# Mutating a minibinder against dicarbonyl/L-xylulose reductase

The target is dicarbonyl/L-xylulose reductase.

Target sequence: MALHFMFHSENVQLWFGVRIVARGMKARGSGGSIVNVSSQASQCAIRDLAVYCATKGALDMLTKGMALELGPHQIRVNSVNPTVVMTERGRLAWSQSEKAKTMMARVPLGRFAEVEDIVNSILFLLSDKSNMTNGVTLPVDGGFLAC

Starting binder: MSKKNRIILAVTPLKGGDDDDDASAIAGIPPDPNGEKPPTVNFDLNDPAQLAIFKEIVKKVDDPEDKAFYERVAKGEATPEQIVEFYKKLEKEQ

In silico complex, binder last:
Amino acid sequence: MALHFMFHSENVQLWFGVRIVARGMKARGSGGSIVNVSSQASQCAIRDLAVYCATKGALDMLTKGMALELGPHQIRVNSVNPTVVMTERGRLAWSQSEKAKTMMARVPLGRFAEVEDIVNSILFLLSDKSNMTNGVTLPVDGGFLAC
Amino acid sequence: MSKKNRIILAVTPLKGGDDDDDASAIAGIPPDPNGEKPPTVNFDLNDPAQLAIFKEIVKKVDDPEDKAFYERVAKGEATPEQIVEFYKKLEKEQ
């Protein structure tokens, strides 16, 4: 029950948002750039979060499918795929946790991303400096998925 | 007065899932009068990490009316109907 509800509800919300924005860009004929926020969980599972991982896997494939279909309209579609993102509320709890030490040991840069790190990657993908970047699921994870 | 790249933040309305009628109402975000492509990021604000990212991007929004609206969205103070009306307003702007 919970697994079915979570997967269904999240996918409908993501598809609704992407479709509305894409229709607007297509109607204007001006091209554009869409960035979805996915996760490393789309490619590397997290214990006890199977539905979340499935949802992010679906978002990665939606990103690629929309990139394929909207490309003729000069609309790029990409995702950012962070791992743990340090928020102000979580910083102390994470820095003192044995689970955080174990997780961080898997990050080659030795630290979790800050919110600003993710924002900077999003802004790059939205900008004209990434005009040939289309359909990528960009890890912003300190190398977590590289190994 | 010159308008530069206007960041448009797309958030999912939590109204029912029939996208034909809602898509007509929200589709057609009008082009920038200067012909530049509007950048778009899709957010699921039920995800705490996405909410934090959304809040940081809102700080970079230049248009004060847009910024004020997105700040209300970040606080959970905008209804799905108000979100739809905001995008309809953006659709009609030159």

All structures and binding outcomes here are computed, and none has been checked by experiment.

## The binder's loops, helices and second strand

Trial 1 mutates the binder's lysine 37 to arginine, in a loop, and alanine 52 to glutamate, in helix 2. Neither old residue has assignable contacts, since the starting design cannot be placed reliably on the target. The pair is predicted to leave the binder about as sticky as before. Its position stays uncertain, and the starting design remains the current lead.

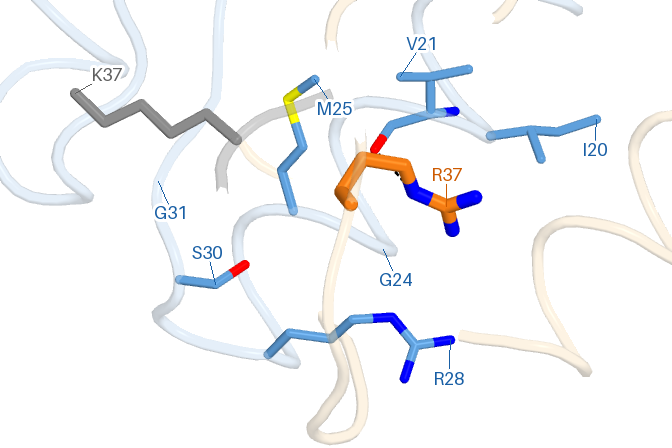
Lysine 37 to arginine near the target's Met25, Arg28 and Ser30, with the old binder overlaid on the new pose (old side chain gray, new one orange, target residues blue). Each close-up shows one of several predicted models, with close polar atoms joined by dashes; the text follows the consensus of the predictions, so the two can differ.

Trial 2 changes aspartate 19 to asparagine in helix 1, proline 31 to glutamate in a loop, and threonine 40 to phenylalanine in strand 2, all without known contacts. Going by the model, these likely have little effect on binding. No dependable docking emerges, and they are dropped.

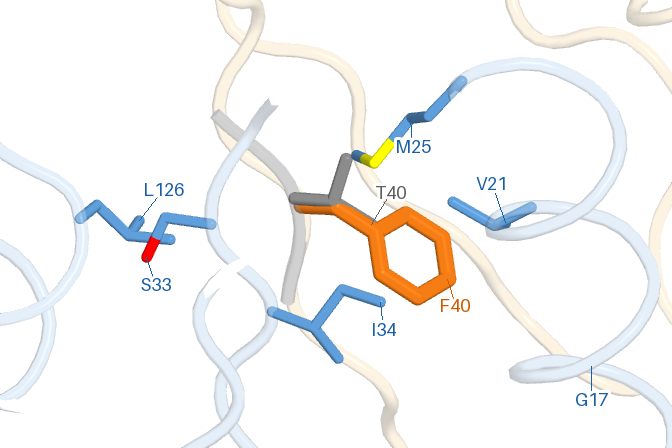
Threonine 40 to phenylalanine, with the target's Val21, Met25, Ser33 and Ile34.

Trial 3 takes aspartate 22 to glutamate in helix 1 and asparagine 42 to glutamine in strand 2, again with no established partners. For predicted binding, the pair is neutral. Each side chain simply gains a methylene, the placement stays unresolved, and neither is kept.

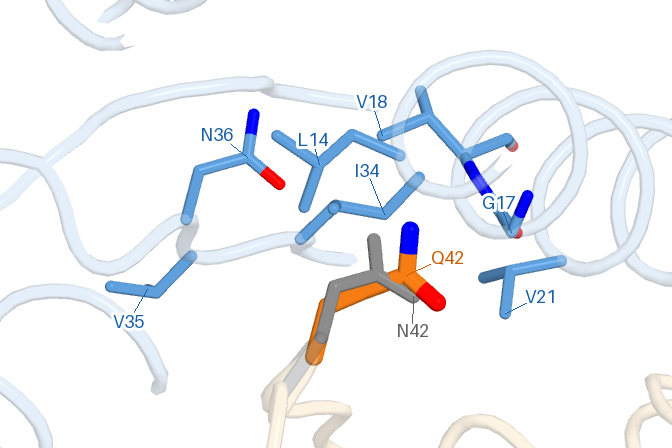
Asparagine 42 to glutamine, with the target's Val18, Val35 and Asn36.

Trial 4 mutates serine 24 to proline, at a helix 1 position with no defined contacts. The calculations indicate that this is neutral toward complex formation. Proline restricts the backbone, but the binder still finds no convincing site, so the current lead stands.

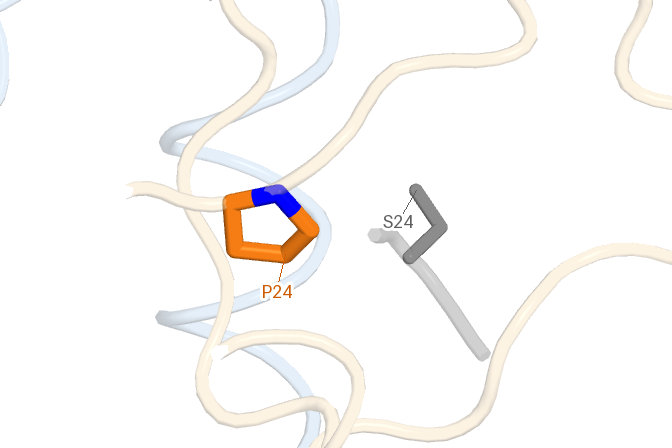
Serine 24 to proline, with the old binder overlaid on the new pose and no target residue near enough to draw.

## Strand 2 and the neighboring helices

Trial 5 changes aspartate 22 to isoleucine and, in strand 2, proline 39 to valine. Neither has a known partner. If tested, this variant should come out ahead of the current lead, and it takes over that role.

The binder now docks credibly, with Val39 against the target's Ser33 and Leu126, while Ile22 makes no consistent contact. Valine favors strands and restores the backbone NH that proline lacks, which may help strand 2 pair with the target. Still, the two mutations share the credit.

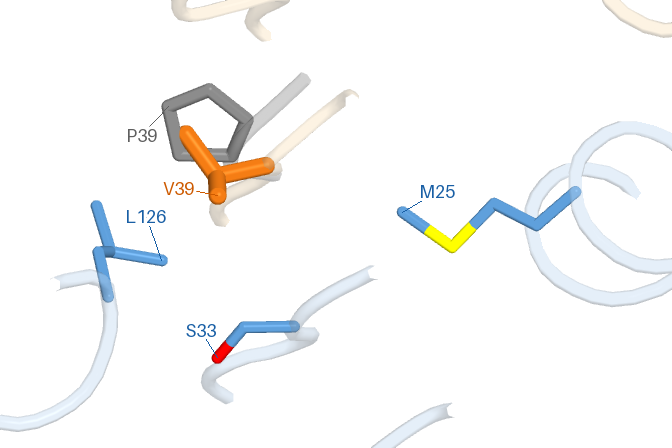
Proline 39 to valine, with the target's Met25, Ser33 and Leu126.

Trial 6 mutates asparagine 42 to glutamate. Asn42 rests on the target's Val18, hydrogen bonds to its Asn36, and pairs backbone to backbone with its Val35. Predicted affinity falls relative to the current lead, and the mutation is discarded. The docking becomes unreliable, plausibly because glutamate is longer, cannot donate a side-chain hydrogen bond, and brings charge into a partly nonpolar spot.

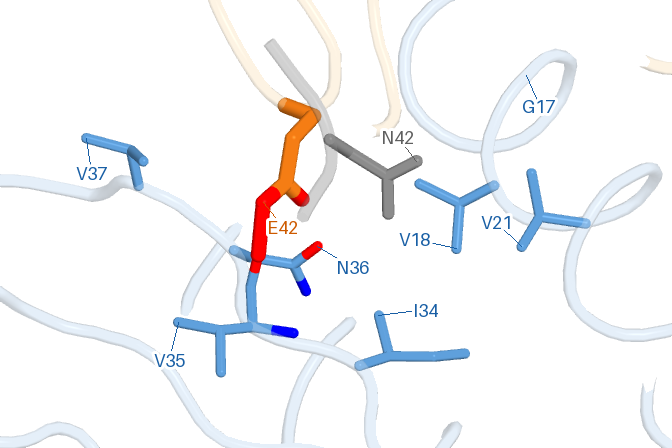
Asparagine 42 to glutamate, with the target's Val18, Val35, Asn36 and Val37.

Trial 7 changes valine 39 to isoleucine, where the binder meets the target's Ser33 and Leu126. The mutation renders the binder less sticky in the model, so valine stays. The variant has no trustworthy placement. Since both residues are hydrophobic and beta-branched, the site may have no room for the extra carbon.

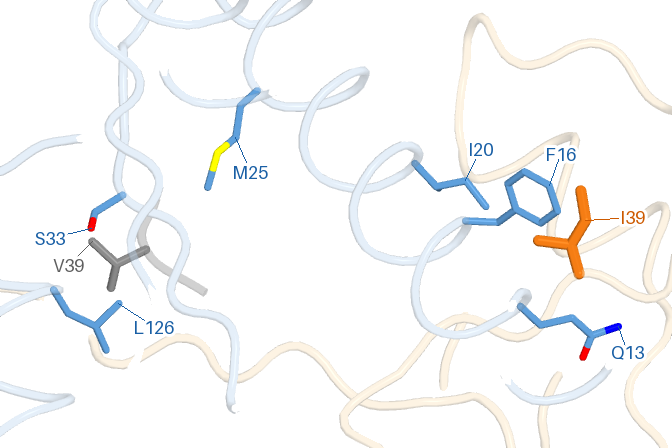
Valine 39 to isoleucine near the target's Met25, Ser33 and Leu126, with the variant overlaid on the earlier pose.

Trial 8 combines alanine 23 to arginine, phenylalanine 43 to tyrosine and glutamate 56 to arginine. Ala23 in helix 1 grazes the target's Ile20 and Arg23, Phe43 in strand 2 brushes its Leu14, and Glu56 in helix 2 lies against its Val115. From what the model says, the set likely diminishes binding, and it is rejected. No clear docking survives. Placing an arginine beside the target's Arg23 could cause crowding and repulsion, though any of the three may be responsible.

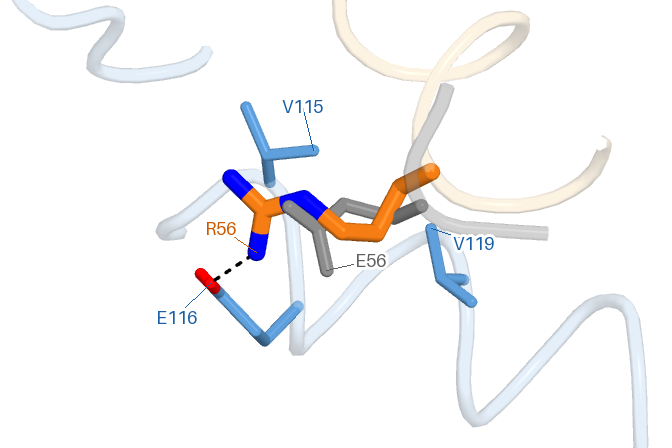
Glutamate 56 to arginine, with the target's Val115, Glu116 and Val119.

Trial 9 mutates alanine 49 to methionine in helix 2, where the alanine contacts the target's Val85. For predicted binding, this is neutral, and the current lead is unchanged. Met49 reaches the target's Pro82 as well as Val85, but the binder shifts: Val39 comes off the target's Ser33, and Thr40 off its Met25. The added packing seems to be offset by these losses along the strand.

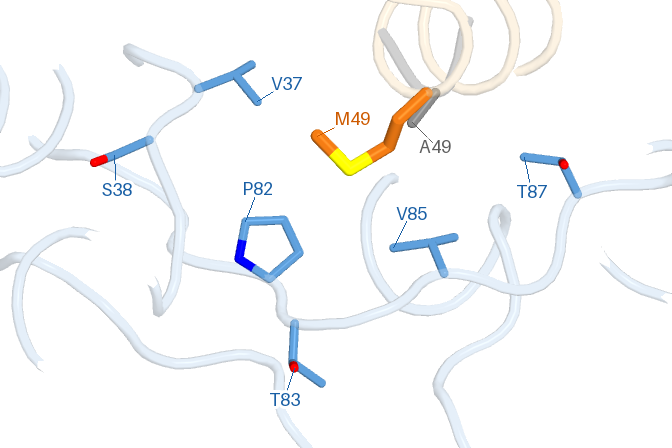
Alanine 49 to methionine, with the target's Pro82, Val85 and Thr87.

Trial 10 changes asparagine 5 to threonine, valine 39 to histidine and isoleucine 57 to histidine. Asn5, in a loop, lightly touches the target's Leu126 and Asp128. Val39 sits on the target's Ser33 and Leu126, and Ile57 in helix 2 on its Val119 and Ile122. The calculations indicate that the combination strongly disfavors complex formation, so it is dropped. The binder loses its defined position, probably because polar rings replace two aliphatic side chains on a largely hydrophobic surface, although no mutation is isolated.

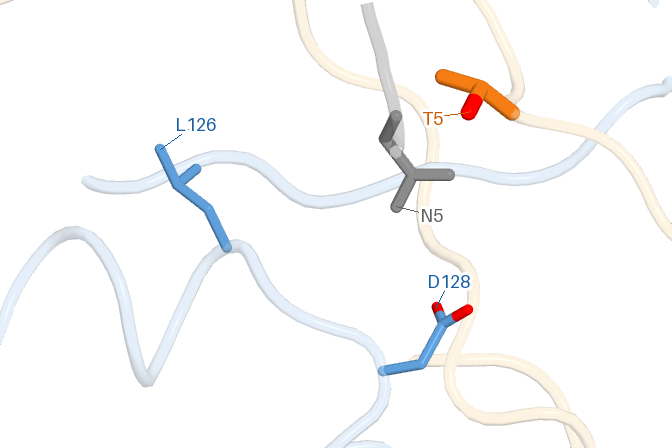
Asparagine 5 to threonine near the target's Leu126 and Asp128, with the variant overlaid on the earlier pose.

## Helix 1 and the loop after it

Trial 11 mutates aspartate 19 to valine. The aspartate makes only glancing contact with the target's Ile20. In a test, this variant is expected to beat the current lead, and it is carried forward.

Val19 packs against the target's Gln13. The binder's Ala23 settles on the target's Gly17, Pro31 meets its Ser30, and Ala27 gains a backbone hydrogen bond to its Arg28. Meanwhile, Pro38 loses the target's Arg28, and Thr40 loses its Val21 and Met25. A nonpolar side chain may let helix 1 seat more closely. Asparagine here showed no benefit in trial 2, but that was alongside other mutations in an undocked binder.

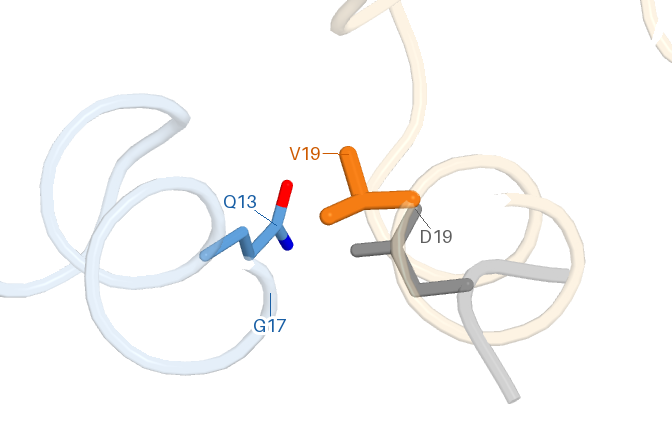
Aspartate 19 to valine near the target's Gln13 and Gly17, with the old binder overlaid on the new pose.

Trial 12 takes alanine 27 to tyrosine and aspartate 44 to leucine. Ala27 has its backbone hydrogen bond to the target's Arg28, while Asp44, in a loop, lies near the similarly charged Glu10 of the target. Predicted affinity falls sharply, and neither mutation is kept. The model can no longer place the binder. Removing a repulsion ought to help, so the bulky tyrosine is the likelier cause, though this pair cannot settle it.

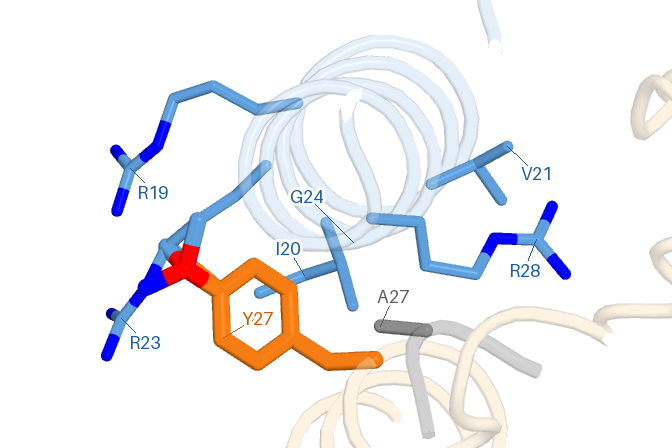
Alanine 27 to tyrosine, with the target's Ile20, Arg23, Gly24 and Arg28.

Trial 13 changes isoleucine 29 to valine, at a loop position whose backbone hydrogen bonds to the target's Arg28. This renders the binder stickier in the model, and the variant becomes the current lead. Val29 only skims Arg28, Ala27 also loses its hydrogen bond to that residue, and the binder's Asp44 no longer sits near the target's Glu10. Reduced repulsion might contribute, but the contacts do not clearly explain the gain.

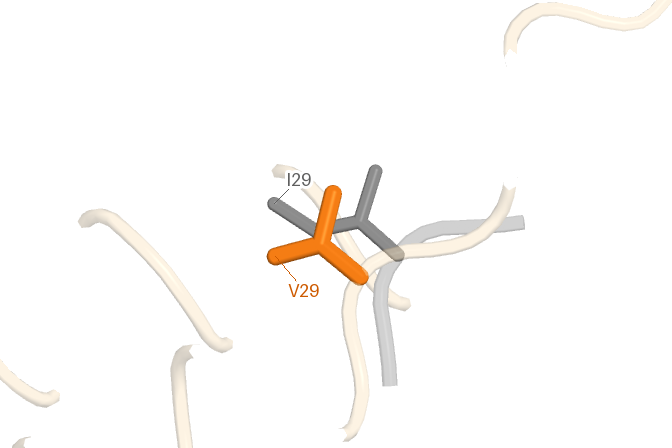
Isoleucine 29 to valine, with no target residue near enough to draw.

Trial 14 mutates alanine 25 to asparagine and alanine 27 to phenylalanine, both in helix 1. Ala25 has no regular partner, and Ala27 brushes the target's Ile20, Gly24 and Arg28. According to the model, the pair likely weakens binding a great deal, and it is rejected. Neither new residue holds a contact, the binder shifts, and its Lys37 leaves the target's Gly32. The ring may not fit against the target's helix, and asparagine may also destabilize the binder's own.

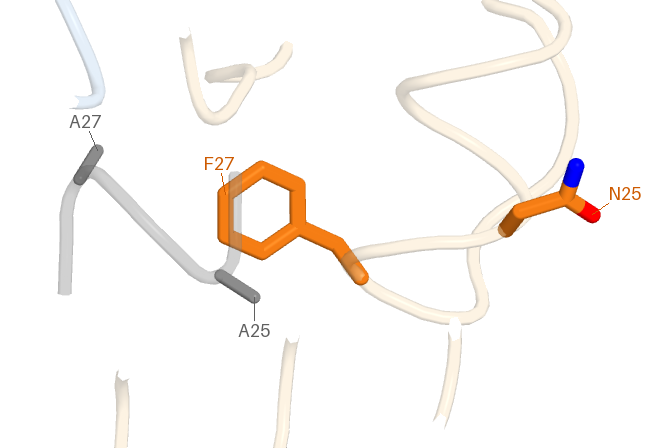
Alanine 27 to phenylalanine and alanine 25 to asparagine, with the old binder overlaid on the new pose and no target residue near enough to draw.

Trial 15 combines methionine 1 to leucine with alanine 25 to asparagine and alanine 27 to phenylalanine. Of the old residues, only Ala27 touches the target, lightly, at Ile20, Gly24 and Arg28. For predicted binding, the set is highly detrimental and is dropped. This time there is no reliable docking at all. Every variant with an aromatic at binder position 27 fares badly, which suggests limited space, although each carries other mutations.

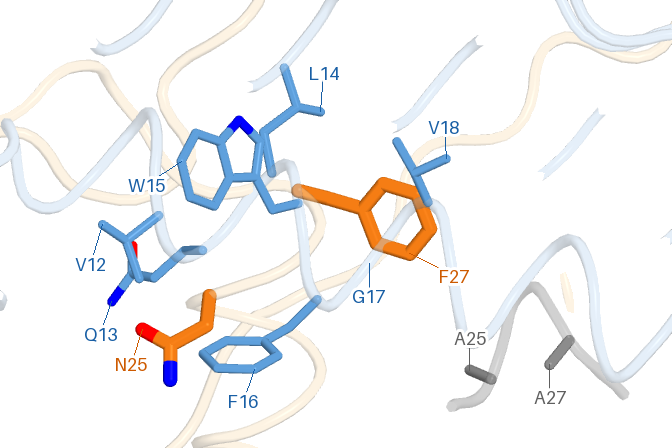
Alanine 27 to phenylalanine and alanine 25 to asparagine, with the variant overlaid on the earlier pose and the target's Val12 through Val18 drawn.

## Both helices and the flanking loops

Trial 16 changes serine 24 to proline, aspartate 32 to glycine and glutamine 50 to glutamate. Ser24 and the loop residue Asp32 have no lasting target contacts, while Gln50 in helix 2 rests on the target's Val37. The calculations indicate that the set favors complex formation, and all three mutations enter the current lead.

Glu50 keeps the Val37 contact and adds a salt bridge to the target's Lys56. Pro24 packs against the target's Arg23, and Gly32 stays out of contact. Elsewhere, the binder's Asn5 hydrogen bonds to the backbone of the target's Leu126 and Asp47 to its Tyr52, while Pro31 leaves its Ser30. The new charge pair is an attractive explanation, but proline may matter too, since its neutral result in trial 4 came before the binder docked.

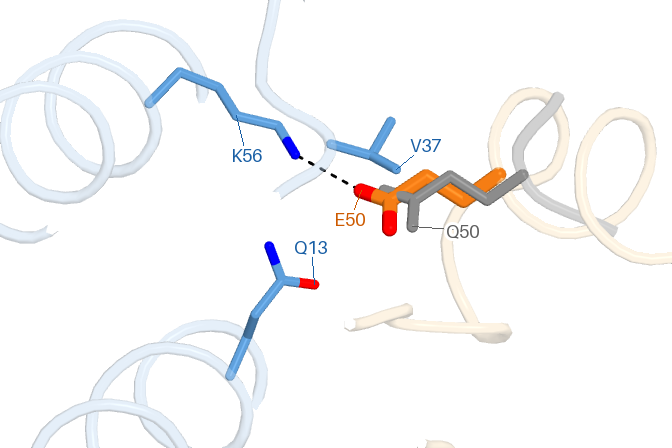
Glutamine 50 to glutamate, with the target's Gln13, Val37 and Lys56.

Trial 17 mutates asparagine 5 to glutamine and proline 38 to alanine. Asn5 hydrogen bonds to the backbone of the target's Leu126, and Pro38 in strand 2 skims its Met25 and Ser30 through Ser33. If tested, this variant should come out far behind the current lead, so it is discarded.

Gln5 keeps the hydrogen bond, and Ala38 keeps the light contacts except Ser30. However, the binder's Lys37 loses a salt bridge to the target's Asp128, and Asp47 loses its bond to the target's Tyr52. Proline may hold the start of the strand in shape, or the longer glutamine may disturb the area around Asp128.

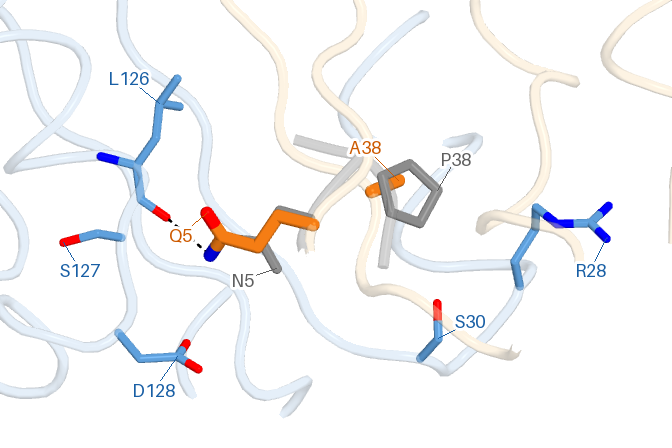
Proline 38 to alanine and asparagine 5 to glutamine, with the target's Arg28, Ser30, Leu126 and Asp128.

## The whole interface

The best design comes from trial 16, with a confidently modelled interface and far better predicted binding than the start. It carries aspartate 19 to valine, aspartate 22 to isoleucine, serine 24 to proline, isoleucine 29 to valine, aspartate 32 to glycine, proline 39 to valine and glutamine 50 to glutamate.

Final binder: MSKKNRIILAVTPLKGGDVDDIAPAIAGVPPGPNGEKPVTVNFDLNDPAELAIFKEIVKKVDDPEDKAFYERVAKGEATPEQIVEFYKKLEKEQ

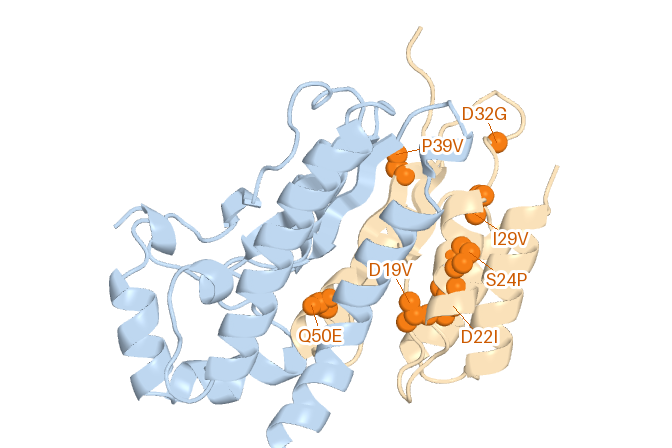
The whole final complex, with the target pale blue, the binder pale orange, and side chains that differ from the start as orange spheres.

The predictions favor a binder that pairs a strand with the target's own. The binder's Thr40 and Asn42 form backbone hydrogen bonds to the target's Ser33 and Val35. Position 42 does better with asparagine, which also bonds to the target's Asn36, than with glutamate. Position 39 prefers compact valine, even over isoleucine.

Beside the strand, the model favors aliphatic side chains: the binder's Val41, Ile53 and Ile57 cover the target's Ile118, Val119, Ile122 and Leu126. Helix 1 suits modest nonpolar residues, with Val19, Ala23 and Ile26 gathered around the target's Phe16, and Ala27 against its Gly24.

Complementary charges complete the modelled interface, pairing the binder's Asp20, Lys37 and Glu50 with the target's Arg19, Asp128 and Lys56, respectively. The binder's Asp44 is again near the target's Glu10, so that repulsion appears tolerable.

On evidence from combined mutations, the predictions argue against aromatics at binder position 27, arginine at 23, histidine at 39 and 57, and replacing Asn5 and Pro38 together.